Engineer: A loop glutamate stands out at this site on the DUF448 domain-containing protein from a Clostridiales bacterium.

The target sequence is: MTGKKVPMRTCIACRACKEKKDLLRIVKTNEGIVPDASGKLSGRGAYVCYDSVCVAKMKKTKALNRAFSCDVPESVYDGIEEAIKSENKS

The starting nanobody is: QVQLQESGGGLVQSGGSLRLSCAASRNISFFLIMGWYRQAPGNQRELVASIAFFGDTNYVDSVKGRFTISRDIAENTVYLQMNSLNPEDTAVYYCKGLRTTRRGAEEYWGKGTQVTVSS

Predicted starting complex, target first:
């Protein structure tokens, strides 16, 4: 618990606690909603597993709408779903 | 080097239309956000429209319903369709690309294209 530990975050869909590097960070910025591998983008962040089941649950429950306190267009959820599918091909 | 090149500007009468293009020297998925900004003489550069990585769009209120941002990933190009133009739209229009790296955010800007709307 104490000392130097790897950063941990909770998936917004399944609530699993994982290393930050194992989760997709999604950030709402003034110019749009983007993935953020750098961790340096300003804005609210949410984390989700690289798992199509978690992304589907996030989409169904509209979890990002709550996390960002705004209406998140369906196209954003669809784009995240497509990005995860592309990452998992091979 | 990453380069952004605007085209499609020019002189048009009030009520007219123009379509701006921004060609990128890299696949536009390289950028998290692409957008159009404009700057009239004596003013600060302001956001006009943006399209983000996951496809959502944003517009400044003064252009909503008249301007449409879109992209063609296969052509590495972002467009701004400008309809019902009025003299207040006169400005230099800049294409912007935003990318992040481990060292932080990187902004890329085109050189701008002049849009002039006469009465």
């Amino acid at each position: 618990m104490t000392g130097k530990k790897v950063p941990m975050r909770t998936c917004i869909a399944c609530r699993a606690c994982k290393e930050k590097k194992d989760l997709l960070r999604i950030v709402k910025t003034n110019e749009g909603i983007v993935p953020d591998a750098s961790g340096k983008l300003s804005g609210r962040g949410a984390y989700v597993c690289y798992d199509s089941v978690c992304v589907a649950k996030m989409k169904k429950t509209k979890a990002l709408n709550r996390a960002f306190s705004c209406d998140v267009p369906e196209s954003v959820y669809d784009g995240i779903e497509e990005a995860i599918k592309s990452e998992n091909k091979s | 080097q990453v380069q952004l090149q605007e085209s499609g500007g020019g002189l048009v009468q009030s009520g007219g239309s123009l379509r701006l293009s921004c060609a990128a020297s890299r696949n536009i998925s390289f950028f998290l956000i692409m957008g159009w900004y404009r700057q009239a003489p004596g003013n600060q550069r302001e956001l006009v429209a943006s399209i983000a990585f996951f496809g959502d769009t944003n517009y400044v209120d003064s252009v909503k319903g008249r301007f449409t941002i879109s992209r063609d990933i296969a052509e590495n190009t972002v467009y701004l369709q400008m309809n019902s133009l009025n003299p207040e739209d006169t400005a230099v229009y800049y294409c912007k690309g935003l990318r992040t790296t481990r060292r932080g955010a990187e902004e890329y800007w085109g050189k701008g294209t002049q849009v002039t709307v006469s009465s």

How do they meet?

Analyst: Numbering sequentially along each chain, that is target Glu31. It forms a salt bridge with binder Lys96 and a hydrogen bond with Tyr37, while binder Ser50 and Asn58 bond to its backbone. CDR1 and CDR2 cover target Gly32 through Pro35, and CDR3 reaches target Lys40 and Leu41. All structures and binding effects here are computed, not measured.

Engineer: Does Phe53Tyr, in CDR2, weaken or strengthen binding?

Analyst: It strengthens predicted binding. The ring keeps its contact with target Pro35 and adds Val34. The new hydroxyl shows no hydrogen bond, so the gain may come from better seating on this nonpolar strand. This variant becomes the template, the best design so far, on which further mutations are made.

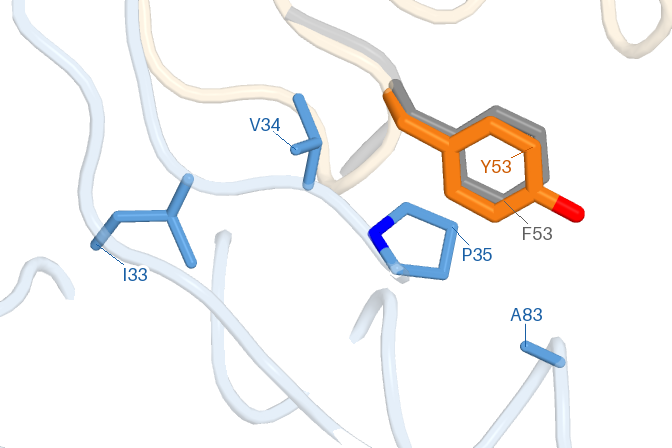
Phe53Tyr beside target Ile33, Val34 and Pro35, with the old side chain gray, the new one orange and target residues blue. These views use one predicted model apiece and draw its polar contacts as dashes; the text follows the consensus of the predictions, so the two can differ.

Engineer: Is Phe54Val, next door, expected to keep, gain or lose binding?

Analyst: It is likely to lose binding. Phe54 lies against target Ile26, Ile33 through Pro35, and helix residues Val76, Gly79 and Ile80. The variant cannot be placed reliably. Valine may give up that coverage without supplying anything in return, so the template stands.

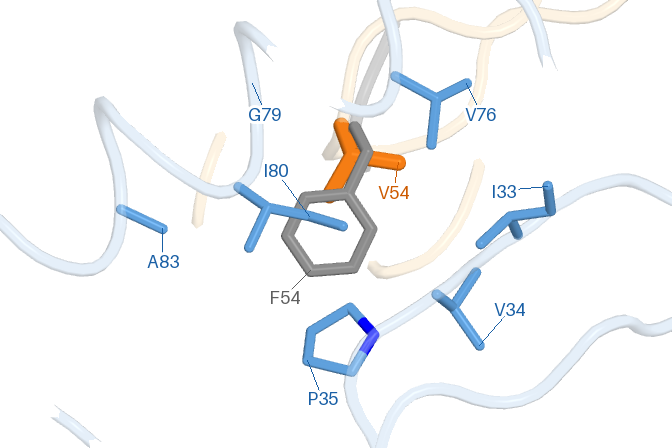
Phe54Val laid onto the earlier design's pose, near target Ile33, Pro35, Val76 and Ile80.

Engineer: Is Ala52Leu, also in CDR2, likely to hurt the interaction?

Analyst: No, it is predicted to help, and it carries forward. Alanine touches only target Gly32, whereas leucine also reaches Val34, plausibly filling spare room. Binder Leu47 and Ser50 now rest against target Glu31, and binder Asp56 bonds to target Ser75. Meanwhile, Tyr53 loses target Pro35, and Phe54 loses target Ile33 and Val34, suggesting that the loop resettles.

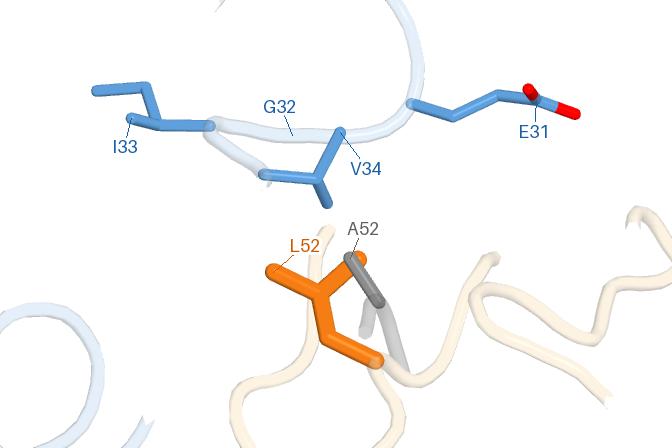
Ala52Leu beside target Glu31 through Val34.

Engineer: Would you class Leu52Phe as affinity-enhancing, affinity-reducing or neutral?

Analyst: Strongly affinity-reducing, by prediction. Leucine fits against target Gly32 and Val34, but phenylalanine yields no dependable binding arrangement. Its rigid ring may be too bulky so close to the strand. Leu52 stays.

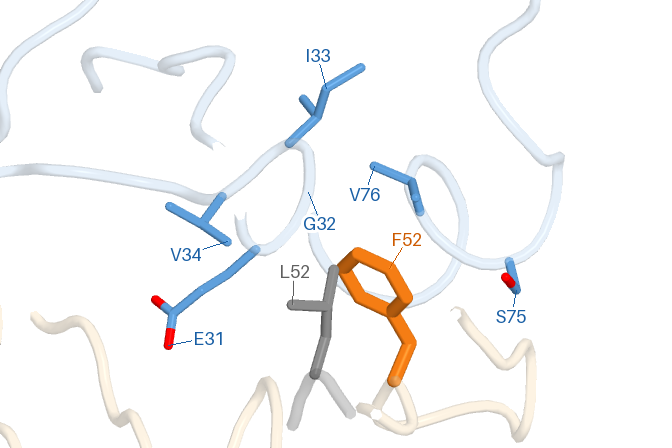
Leu52Phe near target Gly32, Val34, Ser75 and Val76.

Engineer: Do Thr100Asn and Gly104Ala, together in CDR3, weaken or strengthen binding?

Analyst: They strengthen modelled binding, and both enter the template. Thr100 rests on target Ser38 and Leu41. Asn100 keeps the Leu41 contact and hydrogen-bonds to target Asp36, Ser38 and the backbone of Ala37 and Ser38. An amide both donates and accepts bonds, which suits this polar loop. Position 104 only grazes target Ser38 and Lys40 either way. The contact changes centre on Asn100, but the trial cannot apportion credit.

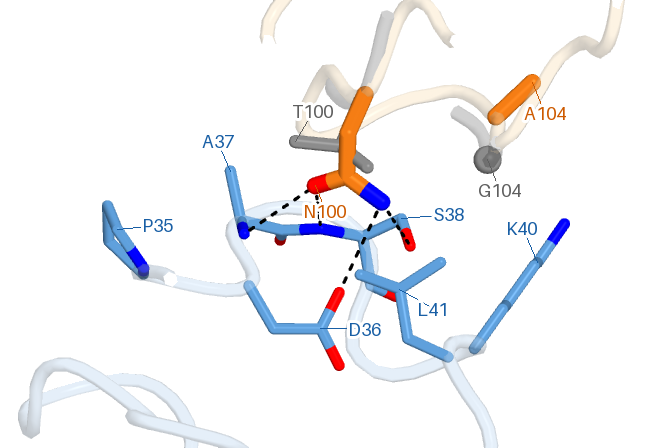
Thr100Asn and Gly104Ala by target Asp36, Ala37, Ser38, Lys40 and Leu41.

Engineer: Should Phe54Asn keep, gain or lose binding?

Analyst: It is expected to gain, and it is retained. Phe54 by now touches just target Pro35 and Gly79. Asparagine trades those contacts for a hydrogen bond to the backbone of target Ser75, while binder Tyr53 picks up target Val34, Pro35 and Gly79. Valine's side chain cannot make such a bond, which may explain the contrast, although its trial uses an earlier template.

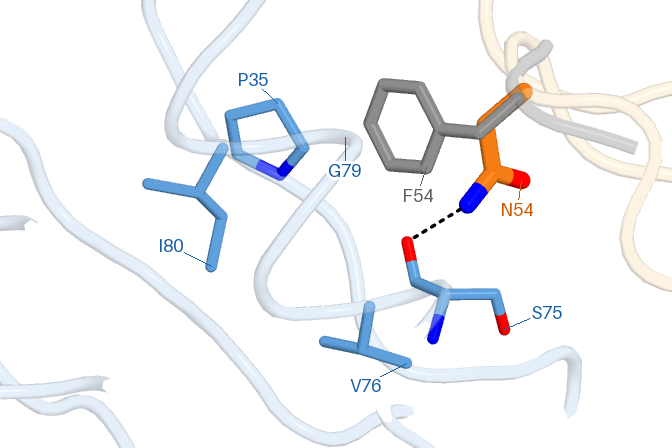
Phe54Asn near target Pro35, Ser75, Val76 and Gly79.

Engineer: Is Arg102Tyr, in CDR3, likely to hurt?

Analyst: No, the predicted interaction stays about the same. Arginine merely brushes target Lys21, Ala37, Ser38 and Tyr50, and tyrosine skims Ala37 and Ser38. Neither seems to contribute much, and the template keeps arginine.

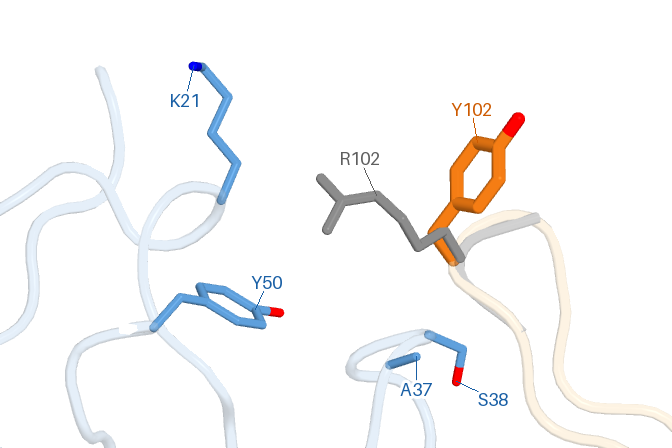
Arg102Tyr with target Lys21, Ala37, Ser38 and Tyr50.

Engineer: How would you classify Leu98Gln, in the same loop?

Analyst: Neutral for computed affinity. Both side chains lean on target Leu41, with glutamine's methylene groups perhaps standing in for leucine. Leu98 remains.

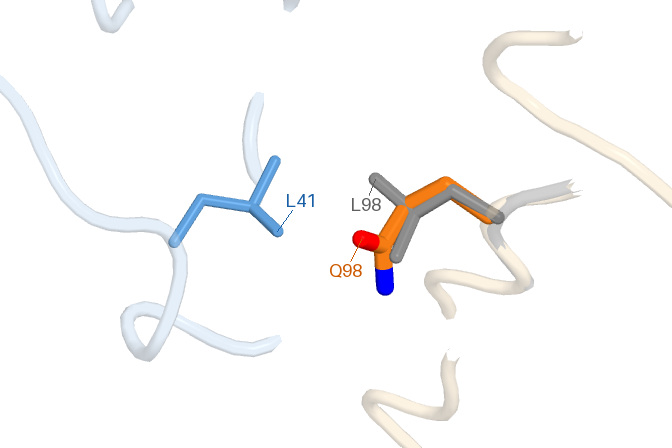
Leu98Gln beside target Leu41.

Engineer: Does Tyr53Phe with Lys96Val weaken or strengthen binding?

Analyst: The pair weakens predicted binding and is dropped. In CDR3, valine forfeits the salt bridge to target Glu31. Binder Tyr37 also loses its bond to that glutamate, and binder Ile33 loses target Glu31 and Val34. Phe53 keeps tyrosine's contacts and adds target Val76, while binder Leu52 and Asn54 gain contacts with target Glu31 and Ser75, respectively. Stripping the carboxylate of its partners is a plausible cause, but neither mutation is isolated here.

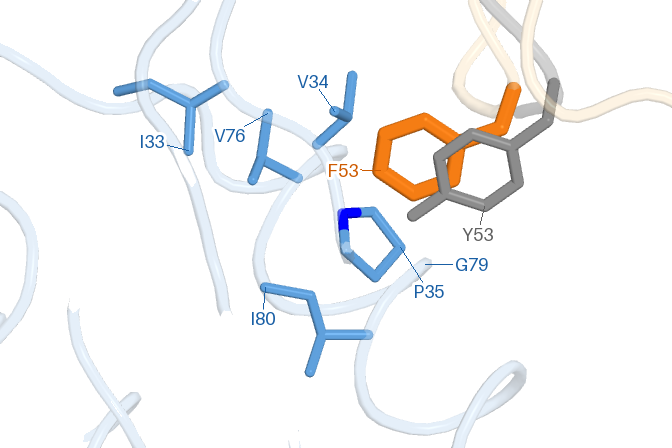
Tyr53Phe near target Val34, Pro35, Val76 and Gly79.

Engineer: Is Ser50Thr, in CDR2, expected to keep, gain or lose binding?

Analyst: It is likely to keep it. Both hydroxyl-bearing residues touch target Glu31 and bond to its backbone. The extra methyl appears to fit without helping, so Ser50 stays.

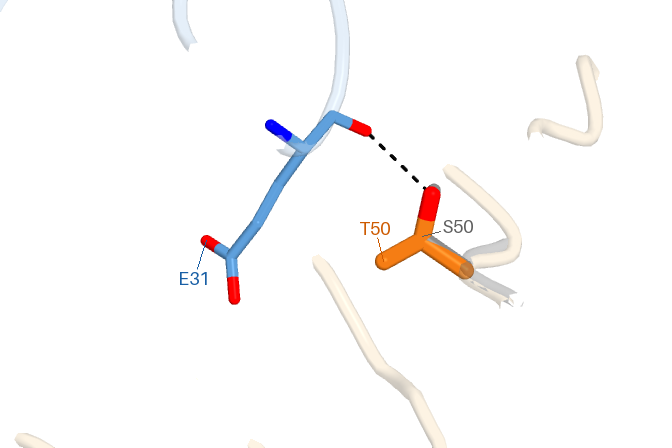
Ser50Thr beside target Glu31.

Engineer: Would Leu32Pro, in CDR1, hurt the interaction?

Analyst: Yes, the predicted loss is large. Leucine covers target Val34 and Pro35, while proline holds only Val34. A new bond from the backbone of binder Arg103 to target Lys40 does not compensate. The lost contact hardly explains so steep a drop; proline may also distort the loop by restricting its backbone. The template keeps Leu32.

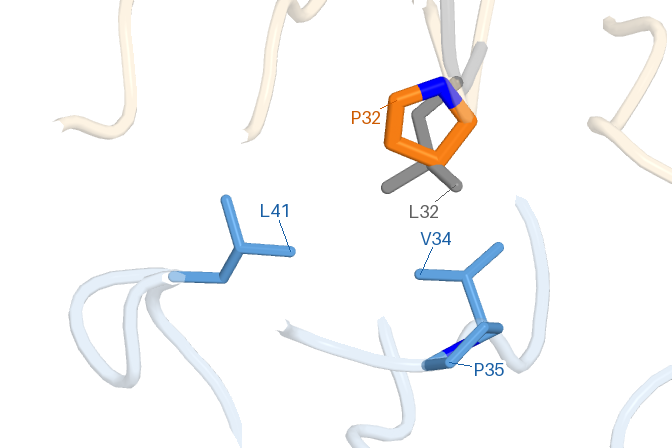
Leu32Pro with target Val34, Pro35 and Leu41.

Engineer: Is Thr101Asn, in CDR3, enhancing, reducing or neutral?

Analyst: Neutral for modelled affinity. Either residue bonds to target Ser38 backbone to backbone, which probably makes the side chain secondary. Thr101 remains.

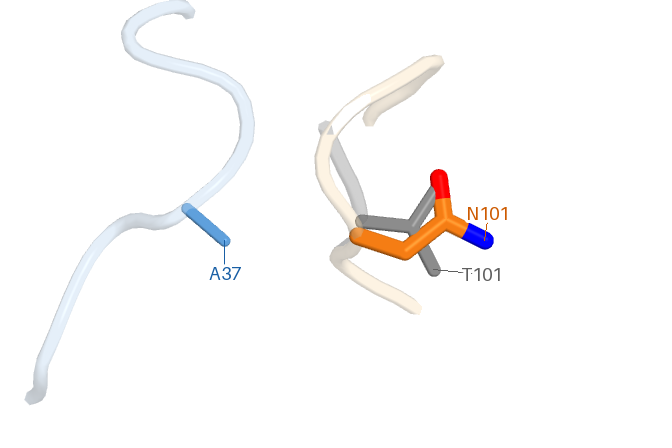
Thr101Asn near target Ala37.

Engineer: Does nearby Arg99Thr weaken or strengthen binding?

Analyst: Neither; predicted binding is steady. Neither residue has a lasting contact with the target, so removing the charge apparently costs little. The template is unchanged.

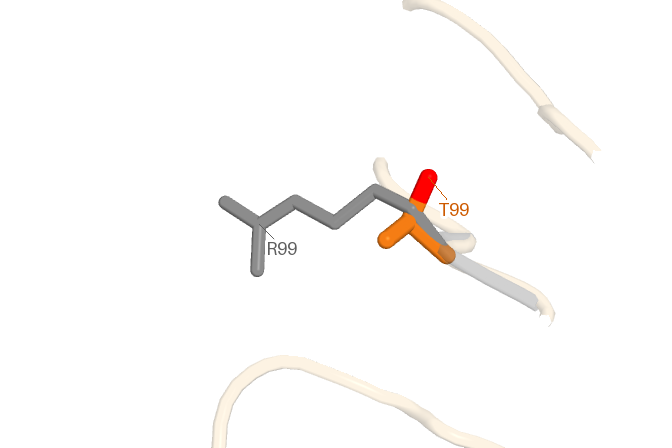
Arg99Thr, with no target residue close enough to be drawn.

Engineer: Should Arg102Thr keep, gain or lose binding?

Analyst: It is expected to keep it. Like tyrosine, threonine gives up arginine's faint contacts with target Lys21 and Tyr50 and only grazes Ala37 and Ser38. Charged, aromatic and small polar residues fare alike, suggesting a peripheral position. Arg102 stays.

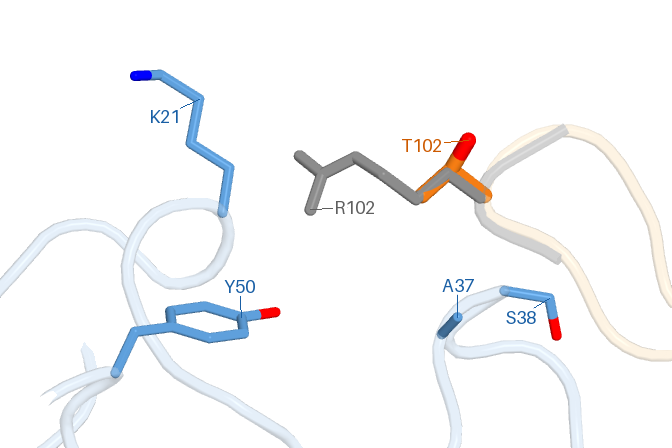
Arg102Thr with target Lys21, Ala37, Ser38 and Tyr50.

Engineer: Back in CDR2, is Leu52Tyr likely to hurt?

Analyst: Yes, it is predicted to hurt badly. Leucine's fit on target Gly32 and Val34 gives way to a complex too uncertain to interpret. As with phenylalanine, crowding is a reasonable guess, and the hydroxyl offers no rescue. Leucine is kept.

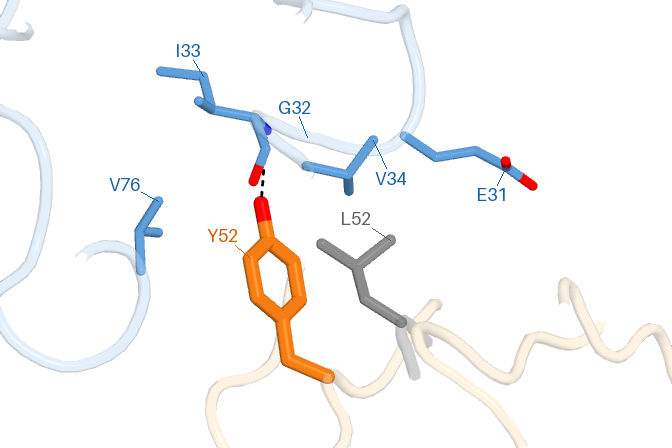
Leu52Tyr near target Glu31 through Val34 and Val76.

Engineer: How would you classify Tyr53Phe with Asp56Asn, both in CDR2?

Analyst: Affinity-reducing, by prediction, so neither is adopted. Phe53 holds target Pro35 and Gly79 but loses Val34. Asn56 loses aspartate's hydrogen bond to target Ser75 and only skims Pro73, Ser75 and Val76. A neutral amide may accept that bond less well, but either mutation could be responsible, especially as tyrosine beats phenylalanine at 53 in the starting design.

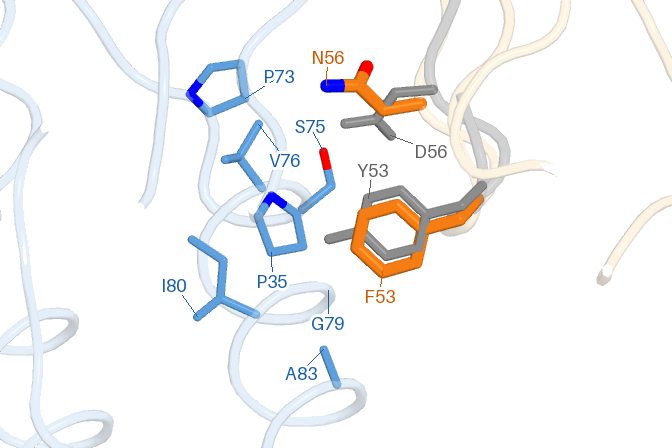
Tyr53Phe and Asp56Asn near target Pro35, Pro73, Ser75, Val76 and Gly79.

Engineer: Which design comes out best overall?

Analyst: The one carrying Ala52Leu, Phe53Tyr, Phe54Asn, Thr100Asn and Gly104Ala. Its predicted binding is far better than the starting nanobody's, and its interface is modelled with confidence.

Its sequence is: QVQLQESGGGLVQSGGSLRLSCAASRNISFFLIMGWYRQAPGNQRELVASILYNGDTNYVDSVKGRFTISRDIAENTVYLQMNSLNPEDTAVYYCKGLRNTRRAAEEYWGKGTQVTVSS

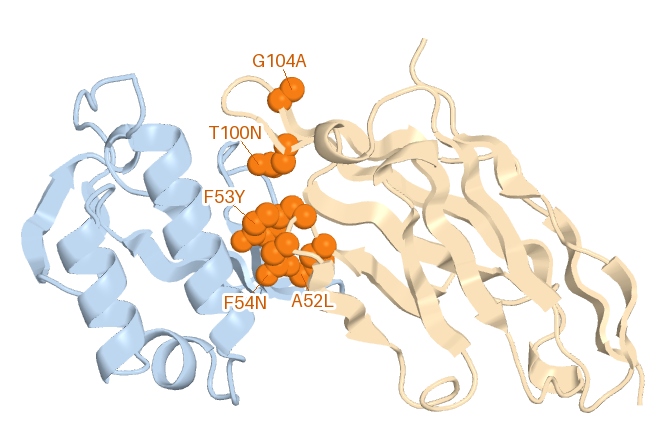
The whole final complex, target pale blue and binder pale orange, with side chains that differ from the start as orange spheres.

Engineer: What does this target want from a binder?

Analyst: The predictions favor surrounding target Glu31 with a positive charge at binder position 96 and hydrogen-bonding side chains at 37, 50 and 58. Around target Val34 and Pro35, they favor nonpolar cover from binder Leu32, Ile33, Leu52 and the Tyr53 ring. The flanks suit short polar residues: binder Asn54 and Asp56 at target Ser75, and Asn100, introduced alongside Ala104, at target Asp36 through Ser38.

Binder positions 98, 99, 101 and 102 tolerate the substitutions tried, as 50 tolerates threonine. The predictions argue most strongly against aromatic rings at 52 and proline at 32, and also against valine at 54 and pairing Phe53 with Val96 or Asn56.